# Editing a minibinder against an S-layer homology domain-containing protein

The target is an S-layer homology domain-containing protein from Eubacteriales, and the sequence used here may represent just one domain.

Target sequence: FSPGSTCTQGEILTFLWRAYGSPNPSGKVSGSEYYAVPLQWARERGIISGNLVPKSPCTRSDAVTYLWKLAGSPSAKAASFSDVPASASYAGAVNWAVEQGVTAGTGGGAFSPDSTCTRGQIVSFLYRALG

The starting design is an 83-residue minibinder: MSKKKKKKILKKFKKYVESMAKELEEIFGEKYKEYVEEFKKSAEKLIKKIEKIDNDEEFEEAIKTGYPAAFRDYLKFLLKYDQ

Computed backbone of the complex, before any changes:
């Protein structure tokens, strides 16, 4: 376990898939990588869209968006961060994540939506979100 | 639901828990084996609780919620590695 390593998209989706009981997706799985099954599951759950690159880094906004969508995209009180536009596609997820206590931002009135997460940070987010 | 089907569902859940315990053993090694034993104890309590459920709907709900609960407990111990 490498908690200081940058978490990839494939890695967070594998964590989420495992948290939900490692379910078998109903659709066809493409490829044989460790994230192949998780990726297809995530697509069927509607938490990812378009052409996700599994080996790319997972950002803070990605992480809270996945968790938010898995929770059913609940509404939440607006959180005020200087770096989160109200029009951003992830703004609802940020509001939800703060309200749920998943994260409080990165200090100085910032959420840092484009910052990449370490594997340890992702584990912390998941632990708090699953509580 | 038949007794045979319930036993199969529970066995699948036990395997899920066992795989997480093996991961924690690999991560912590012998030095911190008390964390692994604490996880195993907590998981065993949950399994025994589920085993005692006679009502089919309660059993299915307990299994459904058991997966994220066990995984959250695994994450709790994984976070101790970082401390």
């Amino acid at each position: 376990f490498s908690p200081g390593s940058t978490c990839t998209q494939g890695e967070i989706l594998t964590f989420l898939w495992r948290a939900y009981g490692s379910p078998n997706p109903s659709g066809k799985v493409s490829g044989s990588e460790y994230y192949a099954v998780p990726l297809q599951w995530a697509r069927e759950r509607g938490i990812i869209s378009g052409n996700l690159v599994p080996k790319s880094p997972c950002t803070r906004s990605d992480a809270v968006t996945y968790l938010w969508k898995l929770a059913g995209s609940p509404s939440a009180k607006a959180a005020s961060f200087s770096d989160v536009p109200a029009s951003a596609s992830y703004a609802g997820a940020v509001n939800w994540a703060v309200e749920q206590g998943v994260t409080a931002g990165t200090g100085g009135g910032a959420f840092s939506p484009d910052s990449t997460c370490t594997r340890g940070q992702i584990v912390s987010f998941l632990y708090r979100a699953l509580g | 639901m038949s007794k045979k089907k319930k036993k199969k569902i529970l066995k699948k859940f036990k395997k899920y828990v066992e795989s997480m315990a093996k991961e924690l053993e690999e991560i912590f090694g012998e030095k911190y084996k008390e964390y692994v034993e604490e996880f195993k104890k907590s998981a065993e309590k949950l399994i025994k609780k589920i085993e005692k459920i006679d009502n089919d709907e309660e059993f299915e709900e307990a299994i459904k919620t058991g997966y994220p609960a066990a995984f959250r407990d695994y994450l709790k111990f994984l976070l101790k590695y970082d401390q």

The target's site combines a helical stretch around Phe15, Arg18 and Ala19, another running from Val123 to Leu130, and loop residues including Phe1, Pro3 and Gly21. The binder meets this largely nonpolar surface with its first and third helices. Every structure and binding effect described here is computed, not measured.

Each variant is compared with the working design, the best one so far. Edits always refer to binder residues.

## S19E + K64E

Problem: Binder Ser19, in helix 1, and Lys64, in helix 3, have no lasting contact with the target. Is making both glutamate a predicted gain, loss or wash?

Solution: A wash, and the edits are not kept. Neither glutamate engages the target, which probably explains why the added negative charge matters so little.

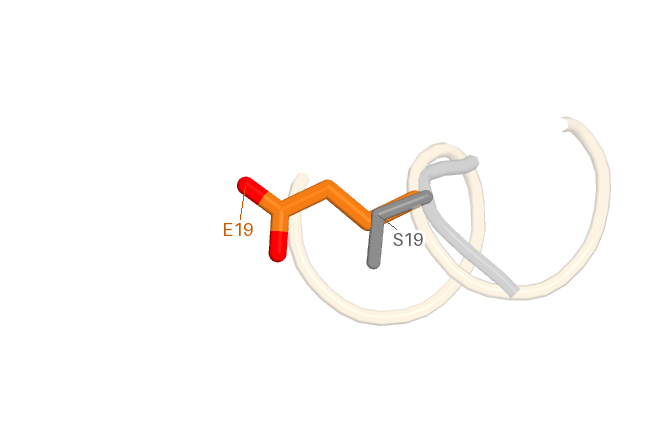
S19E, with no target residue near enough to draw; close-ups show old side chains in gray, new ones in orange and target residues in blue. These views use one predicted model apiece and draw its polar contacts as dashes; some don't hold up in repeat predictions, and the text doesn't count them.

## M20S + R72H

Problem: Binder Met20, in helix 1, grazes target Arg18. Binder Arg72, in helix 3, hydrogen-bonds to the backbone of target Tyr127 and lies against Tyr127, Leu130 and Gly131. Would these edits hurt the binder's grip?

Solution: Yes, predicted binding weakens, so both are dropped. Ser20 and His72 keep the same partners, leaving the loss unexplained by contacts. Shrinking Met20 might loosen the binder's own packing.

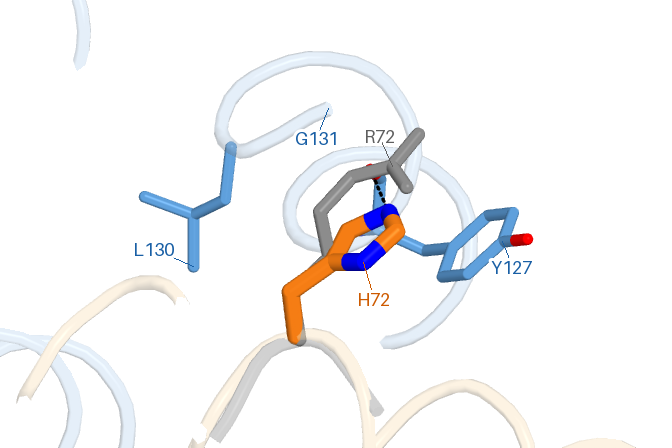
R72H beside target Tyr127, Leu130 and Gly131.

## Y16K + K31E

Problem: Binder Tyr16, in helix 1, hydrogen-bonds to the backbone of target Arg18 and rests against Arg18 and Gly21. Binder Lys31 sits in a loop without a steady target partner. Following these edits, how does binding compare?

Solution: It is predicted to be far worse, and the variant is discarded. No reliable binding arrangement emerges. Lysine may be repelled by target Arg18, although the loop edit could also contribute.

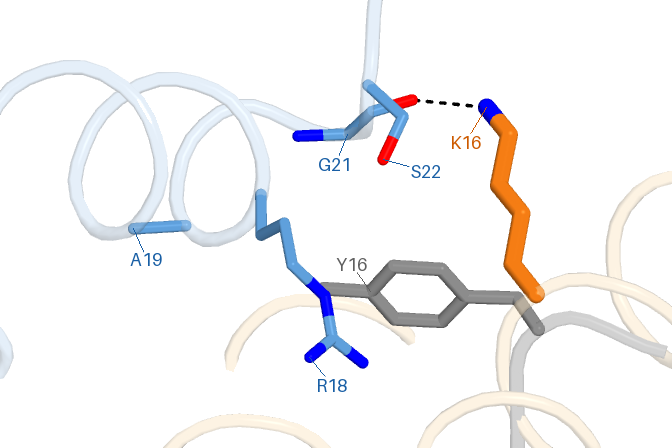
Y16K beside target Arg18, Ala19, Gly21 and Ser22.

## E23K + F71H

Problem: Binder Glu23, in helix 1, forms a salt bridge with target Arg18. Binder Phe71, in helix 3, nestles against target Phe15, Arg18 and Ala19. Which should bind more strongly, this variant or the working design?

Solution: The working design, by a wide predicted margin, and it stays. The variant cannot be placed with confidence. Lysine plausibly turns attraction to Arg18 into repulsion, while histidine brings polar atoms into a greasy contact.

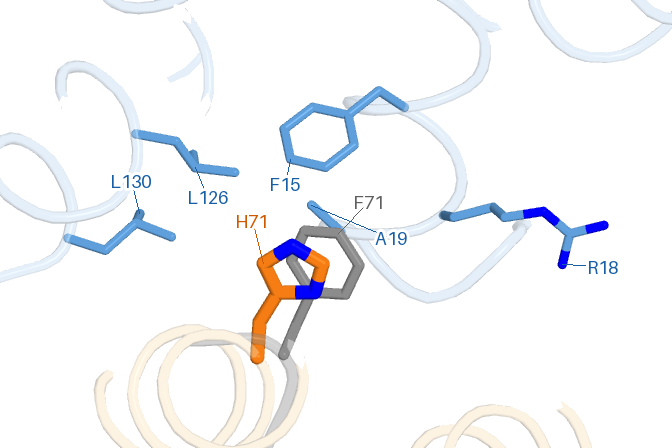
F71H with target Phe15, Arg18, Ala19, Leu126 and Leu130.

## F71V + R72M + L78Y + D82L

Problem: All four edits fall in binder helix 3. Phe71 covers the target's Phe15 patch, Arg72 bonds to its Tyr127 backbone, Leu78 touches its Phe1 and Val123, and Asp82 touches its Pro3. Gain, loss or wash?

Solution: A large predicted loss, with no dependable pose, so nothing carries forward. Valine may leave a gap, methionine lacks arginine's hydrogen-bonding group, and tyrosine may crowd Leu78's space. Their effects cannot be separated.

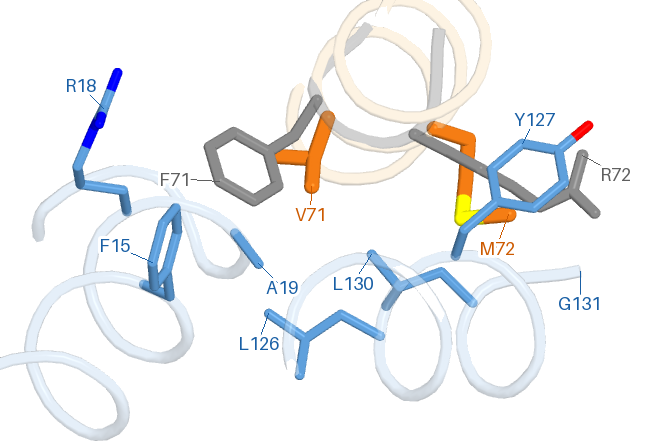
R72M and F71V, overlaid on the earlier design's pose, near target Phe15, Arg18, Ala19, Tyr127 and Leu130.

## Y67E + F71L

Problem: Binder Tyr67 leans on target Gly21, one helical turn from where Phe71 meets the Phe15 patch. Would replacing both rings hurt binding?

Solution: Yes, severely in the prediction, and the edits are set aside. The variant's position on the target is uncertain. Leucine is hydrophobic but may not replace a broad, flat ring, and glutamate offers less surface for covering Gly21.

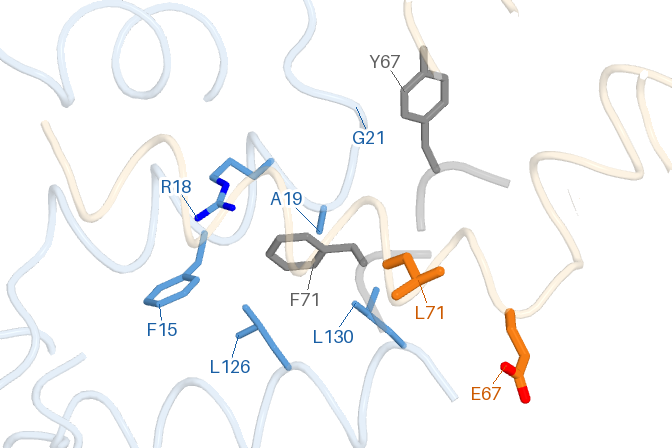
F71L and Y67E on the earlier design's pose, near target Phe15, Arg18, Ala19 and Gly21.

## Y16F + E23Y

Problem: Binder Tyr16 and Glu23 both hold target Arg18, through a backbone hydrogen bond and a salt bridge respectively. How does the binder compare after these edits?

Solution: Its predicted binding is much worse, so the working design stands. Phe16, lacking the hydroxyl, only brushes target Arg18, Gly21 and Ser22. Tyr23 instead lies against target Phe1 and hydrogen-bonds to its backbone. That new contact apparently cannot repay losing both polar links to Arg18.

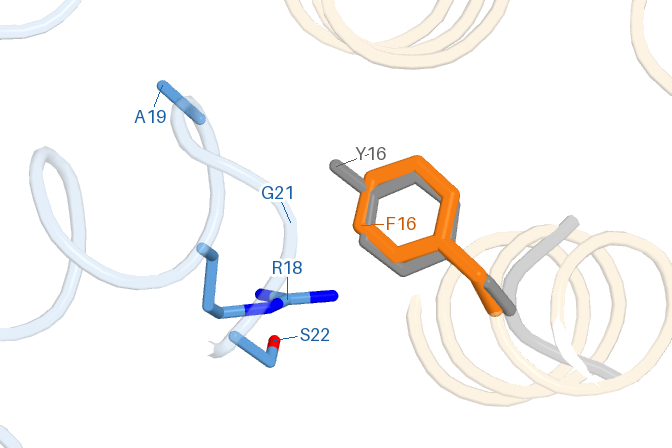
Y16F near target Arg18, Ala19, Gly21 and Ser22.

## I27L + L78F

Problem: Binder Ile27, in helix 1, touches target Phe1, while Leu78 meets both Phe1 and Val123. Rank this variant against the working design: which is expected to bind more strongly?

Solution: The working design, by far, and it is retained. Leu27 loses steady contact, and Phe78 keeps Phe1 but loses Val123. Binder Tyr81 and Asp82 also leave the target's Phe1 and Pro3 corner. The bulkier ring may push the helix end away, suggesting that shape matters here as well as hydrophobicity.

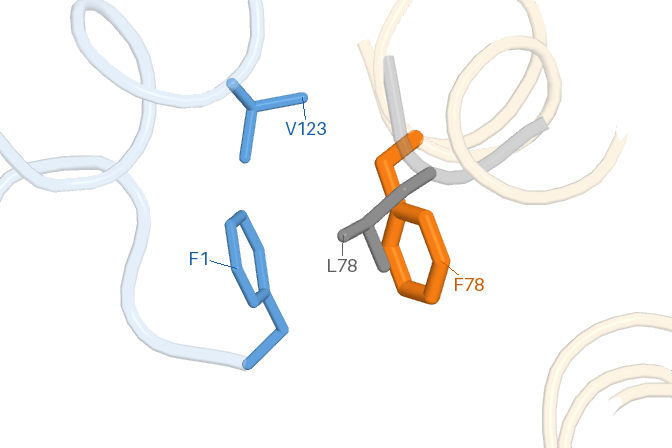
L78F with target Phe1 and Val123.

## Y16D + E23D + Y74E + Y81F

Problem: Binder Tyr16 and Glu23 bond to target Arg18, which Tyr74 in helix 3 only skims. Binder Tyr81 rests on target Phe1 and Pro3. Do these edits make a gain, a loss or a wash?

Solution: A heavy predicted loss, and none is adopted. No convincing complex forms in the model. Acids near arginine sound attractive, but aspartate may be too short to reach, and clustered negative charges may repel one another.

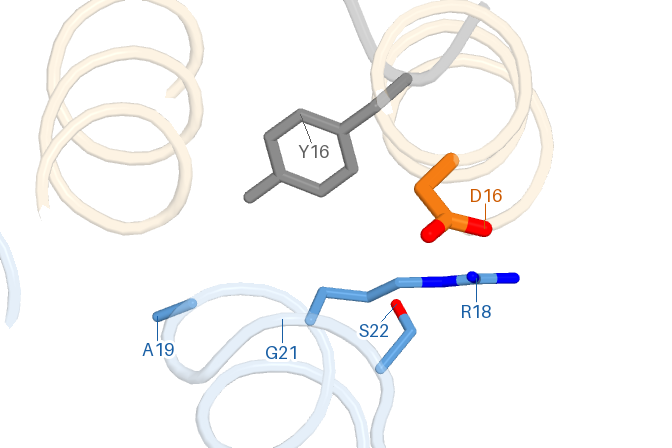
Y16D alongside target Arg18, Ala19, Gly21 and Ser22.

## Y67K + L75Q + Y81M + D82I

Problem: In binder helix 3, Leu75 fits against target Val123, Leu126 and Tyr127. Tyr67 covers target Gly21, Tyr81 meets Phe1 and Pro3, and Asp82 meets Pro3. Would this variant weaken the grip?

Solution: Yes, it is predicted to bind far less well and is rejected. Its pose is unresolved. Burying glutamine's polar amide in Leu75's hydrophobic surroundings is a likely cost, though the other edits may share the blame.

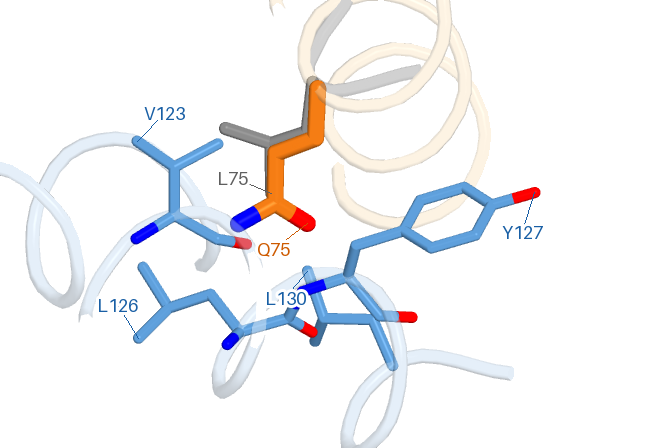
L75Q, superimposed on the earlier design's pose, with target Val123, Leu126, Tyr127 and Leu130.

## Y16Q + D82M

Problem: Binder Tyr16 bonds to the target's Arg18 backbone and touches Gly21, while Asp82 lies against target Pro3. With both replaced, how does the binder compare?

Solution: It is predicted to bind better and becomes the working design. Gln16 hydrogen-bonds to target Ser22 and the Gly21 backbone. Met82 spreads across target Phe1, Pro3 and Gly120. Binder Tyr67 also picks up target Tyr20, while Tyr81 releases Pro3.

Glutamine's amide plausibly suits the loop's polar groups, and flexible methionine suits the nonpolar corner better than a charge does. Neither edit can claim the gain alone.

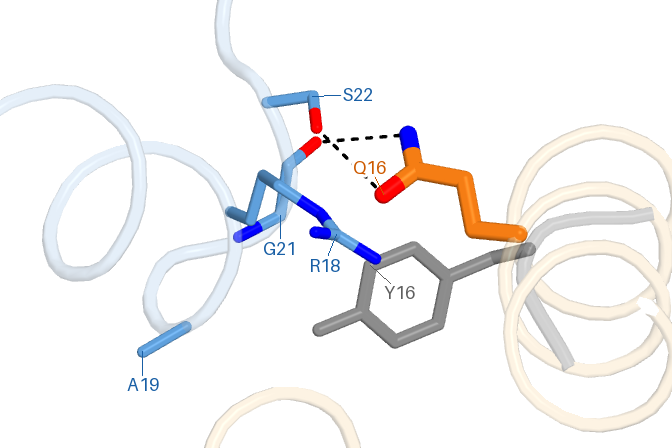
Y16Q next to target Arg18, Ala19, Gly21 and Ser22.

## R72Y + L78S

Problem: Binder Arg72 bonds to the target's Tyr127 backbone, and Leu78 bridges target Phe1 and Val123. Which binds more strongly in the model, this variant or the working design?

Solution: The working design remains far ahead, and the variant finds no trustworthy pose. Tyrosine may not reproduce arginine's flexible reach, and small, polar serine probably leaves the hydrophobic space at 78 unfilled.

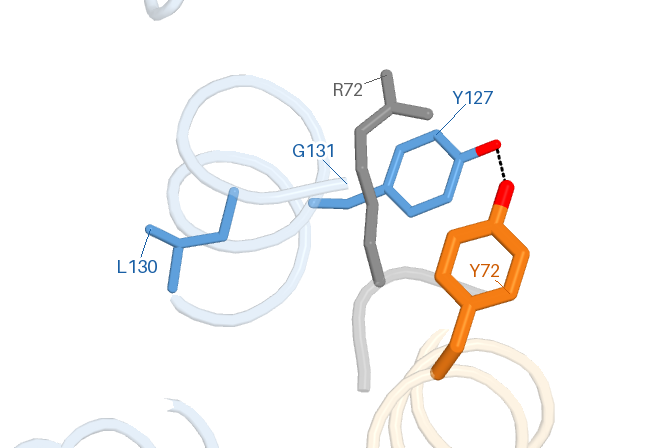
R72Y near target Tyr127, Leu130 and Gly131.

## L10M + V17L + Y32H + E57K

Problem: Binder Leu10 and Val17 lie in helix 1, Tyr32 in a loop and Glu57 in helix 3. None steadily touches the target. Gain, loss or wash?

Solution: A predicted gain, and all four edits join the working design. The new residues make no steady target contacts either, so contacts offer no explanation. The binder's own fold may benefit, since leucine, for example, generally favors helices more than valine does.

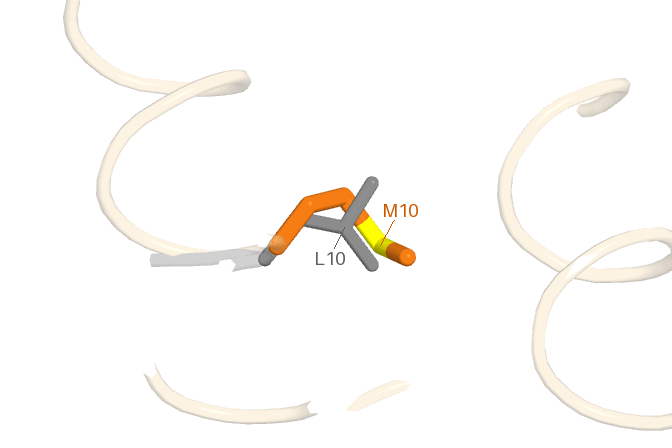
L10M, with no target residue close enough to show.

## E23R + L75K

Problem: Binder Glu23 pairs with target Arg18, and Leu75 sits against target Val123, Leu126 and Tyr127. Would positive charges at these binder positions hurt?

Solution: Yes, predicted binding falls sharply, and neither edit is kept. The model cannot settle on a placement. Arg23 would face another arginine, and Lys75 would bury a charge among nonpolar groups, so both are plausible causes.

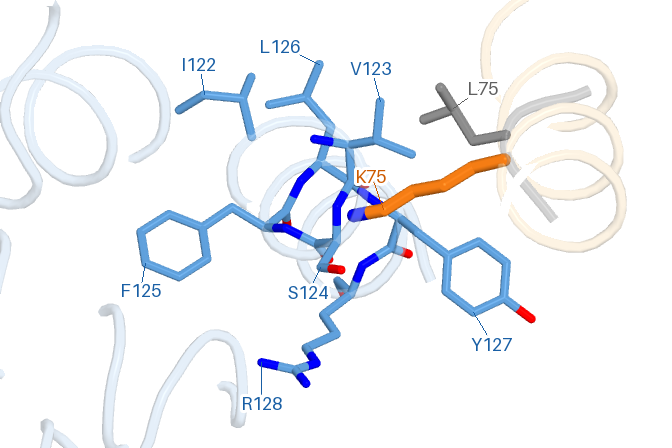
L75K, set onto the earlier design's pose, beside target residues Ile122 through Arg128.

## Q16L + E23A + F71D + L75I

Problem: Binder Gln16 bonds to target Gly21 and Ser22, and Glu23 to Arg18. Binder Phe71 and Leu75 cover the target's Phe15 and Val123 patches. How does binding compare following these edits?

Solution: It is predicted to be far poorer, with no credible pose, and the variant is abandoned. Leucine and alanine cannot make the old side-chain bonds, and aspartate replaces a hydrophobic ring with a charge. Among such changes, the milder L75I cannot be judged.

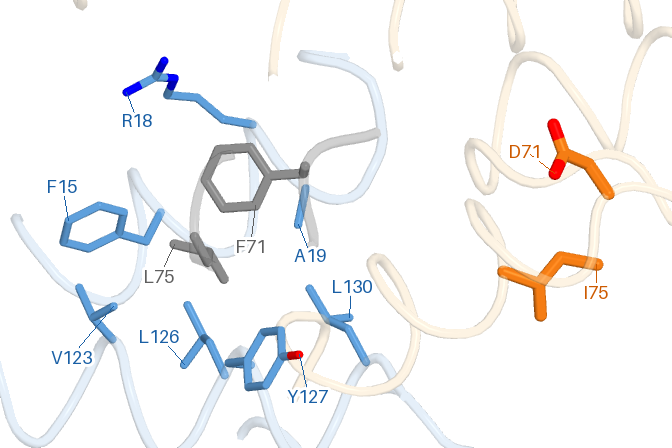
F71D and L75I on the earlier design's pose, near target Phe15, Arg18, Ala19, Val123, Leu126 and Tyr127.

## Q16H + R72F

Problem: Binder Gln16 hydrogen-bonds to target Gly21 and Ser22, and Arg72 to the Tyr127 backbone. Does this variant or the working design rank higher for binding?

Solution: The working design is predicted to be much stronger and stays in place. No well-defined complex emerges. Phenylalanine's side chain cannot hydrogen-bond to a backbone, and histidine may not match glutamine's geometry.

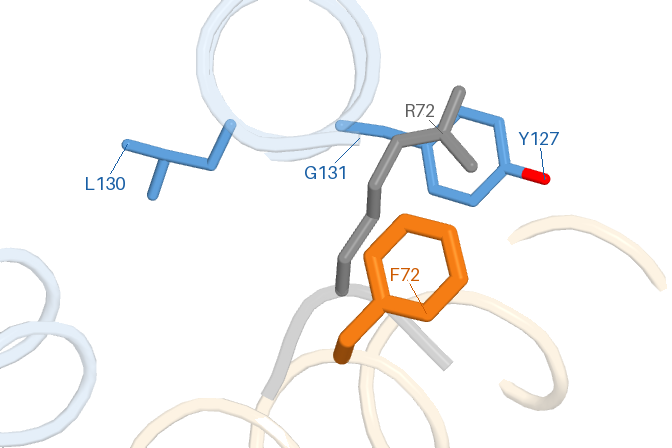
R72F with target Tyr127, Leu130 and Gly131.

## Q16T + P68I

Problem: Binder Gln16 bonds to target Gly21 and Ser22, while Pro68, in helix 3, lightly touches target Ala19 and Leu130. Is this pair a gain, a loss or a wash?

Solution: A predicted wash, so the working design is unchanged. Ile68 presses against target Tyr20 and Leu130, and its backbone hydrogen-bonds to that of Ala19. However, the shorter Thr16 has no steady contact, and binder Tyr81 loses target Phe1. These gains and losses may cancel.

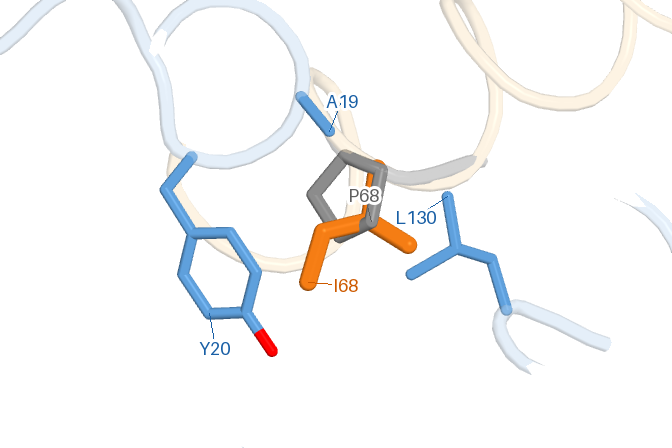
P68I beside target Ala19, Tyr20 and Leu130.

## K6R + P68I

Problem: Binder Lys6, in helix 1, has no lasting target contact, and Pro68 just reaches target Ala19 and Leu130. Would these edits hurt the grip?

Solution: No, predicted binding improves, and both are kept. Ile68 again meets target Tyr20 and Leu130 and bonds to the Ala19 backbone, plausibly because isoleucine supplies the backbone NH that proline lacks. Binder Lys12 gains contact with target Ser22, while Gln16 loses its bond to Gly21. Arg6 makes no steady contact, so P68I is the likelier contributor, though it is never tested alone.

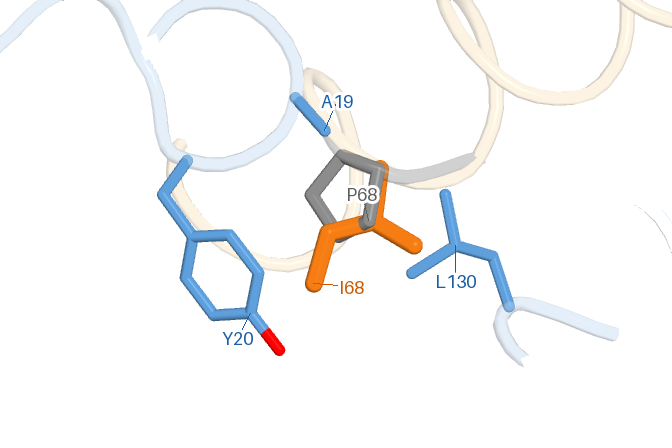
P68I with target Ala19, Tyr20 and Leu130.

## What the target wants from a binder

The best design overall carries K6R + L10M + Y16Q + V17L + Y32H + E57K + P68I + D82M. It is predicted to bind far better than the start, with a confidently modelled interface.

Final sequence: MSKKKRKKIMKKFKKQLESMAKELEEIFGEKHKEYVEEFKKSAEKLIKKIEKIDNDKEFEEAIKTGYIAAFRDYLKFLLKYMQ

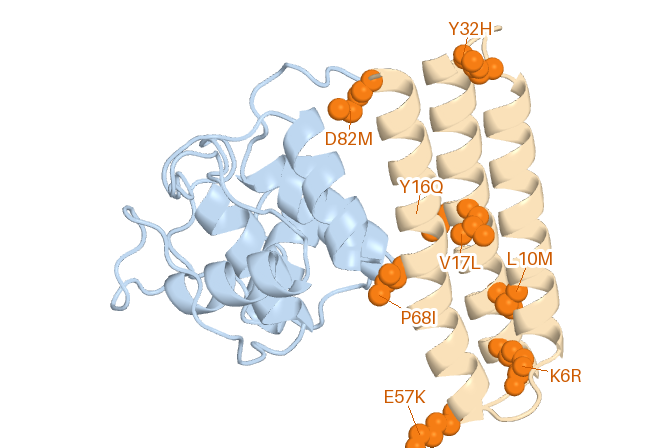
The final complex, with the target in pale blue, the binder in pale orange and side chains that differ from the start as orange spheres.

The predictions favor a closely fitted hydrophobic face on binder helix 3. Phe71 supplies a ring for the target's Phe15 patch, while Leu75, Leu78 and Leu79 supply aliphatic side chains around target Val123. Binder Ile68 covers target Tyr20 and Leu130, with Tyr67 nearby on Gly21. Binder Ile27, Tyr81 and Met82 gather around target Phe1.

Around that face, the predictions favor well-placed polar groups: binder Glu23 opposite target Arg18, and Arg72 reaching the Tyr127 backbone, with Lys76 against the same tyrosine. In the final model, binder Lys12 bonds to the target's Gly21 and Ser22 backbone, and Gln16 no longer makes a steady contact.

Because edits always come in groups, the cautions are inferences. The predictions argue against losing glutamate at binder position 23, replacing Phe71 or Arg72, putting a polar or charged side chain at 75, and swapping Leu78 for a bulky ring or a small polar residue.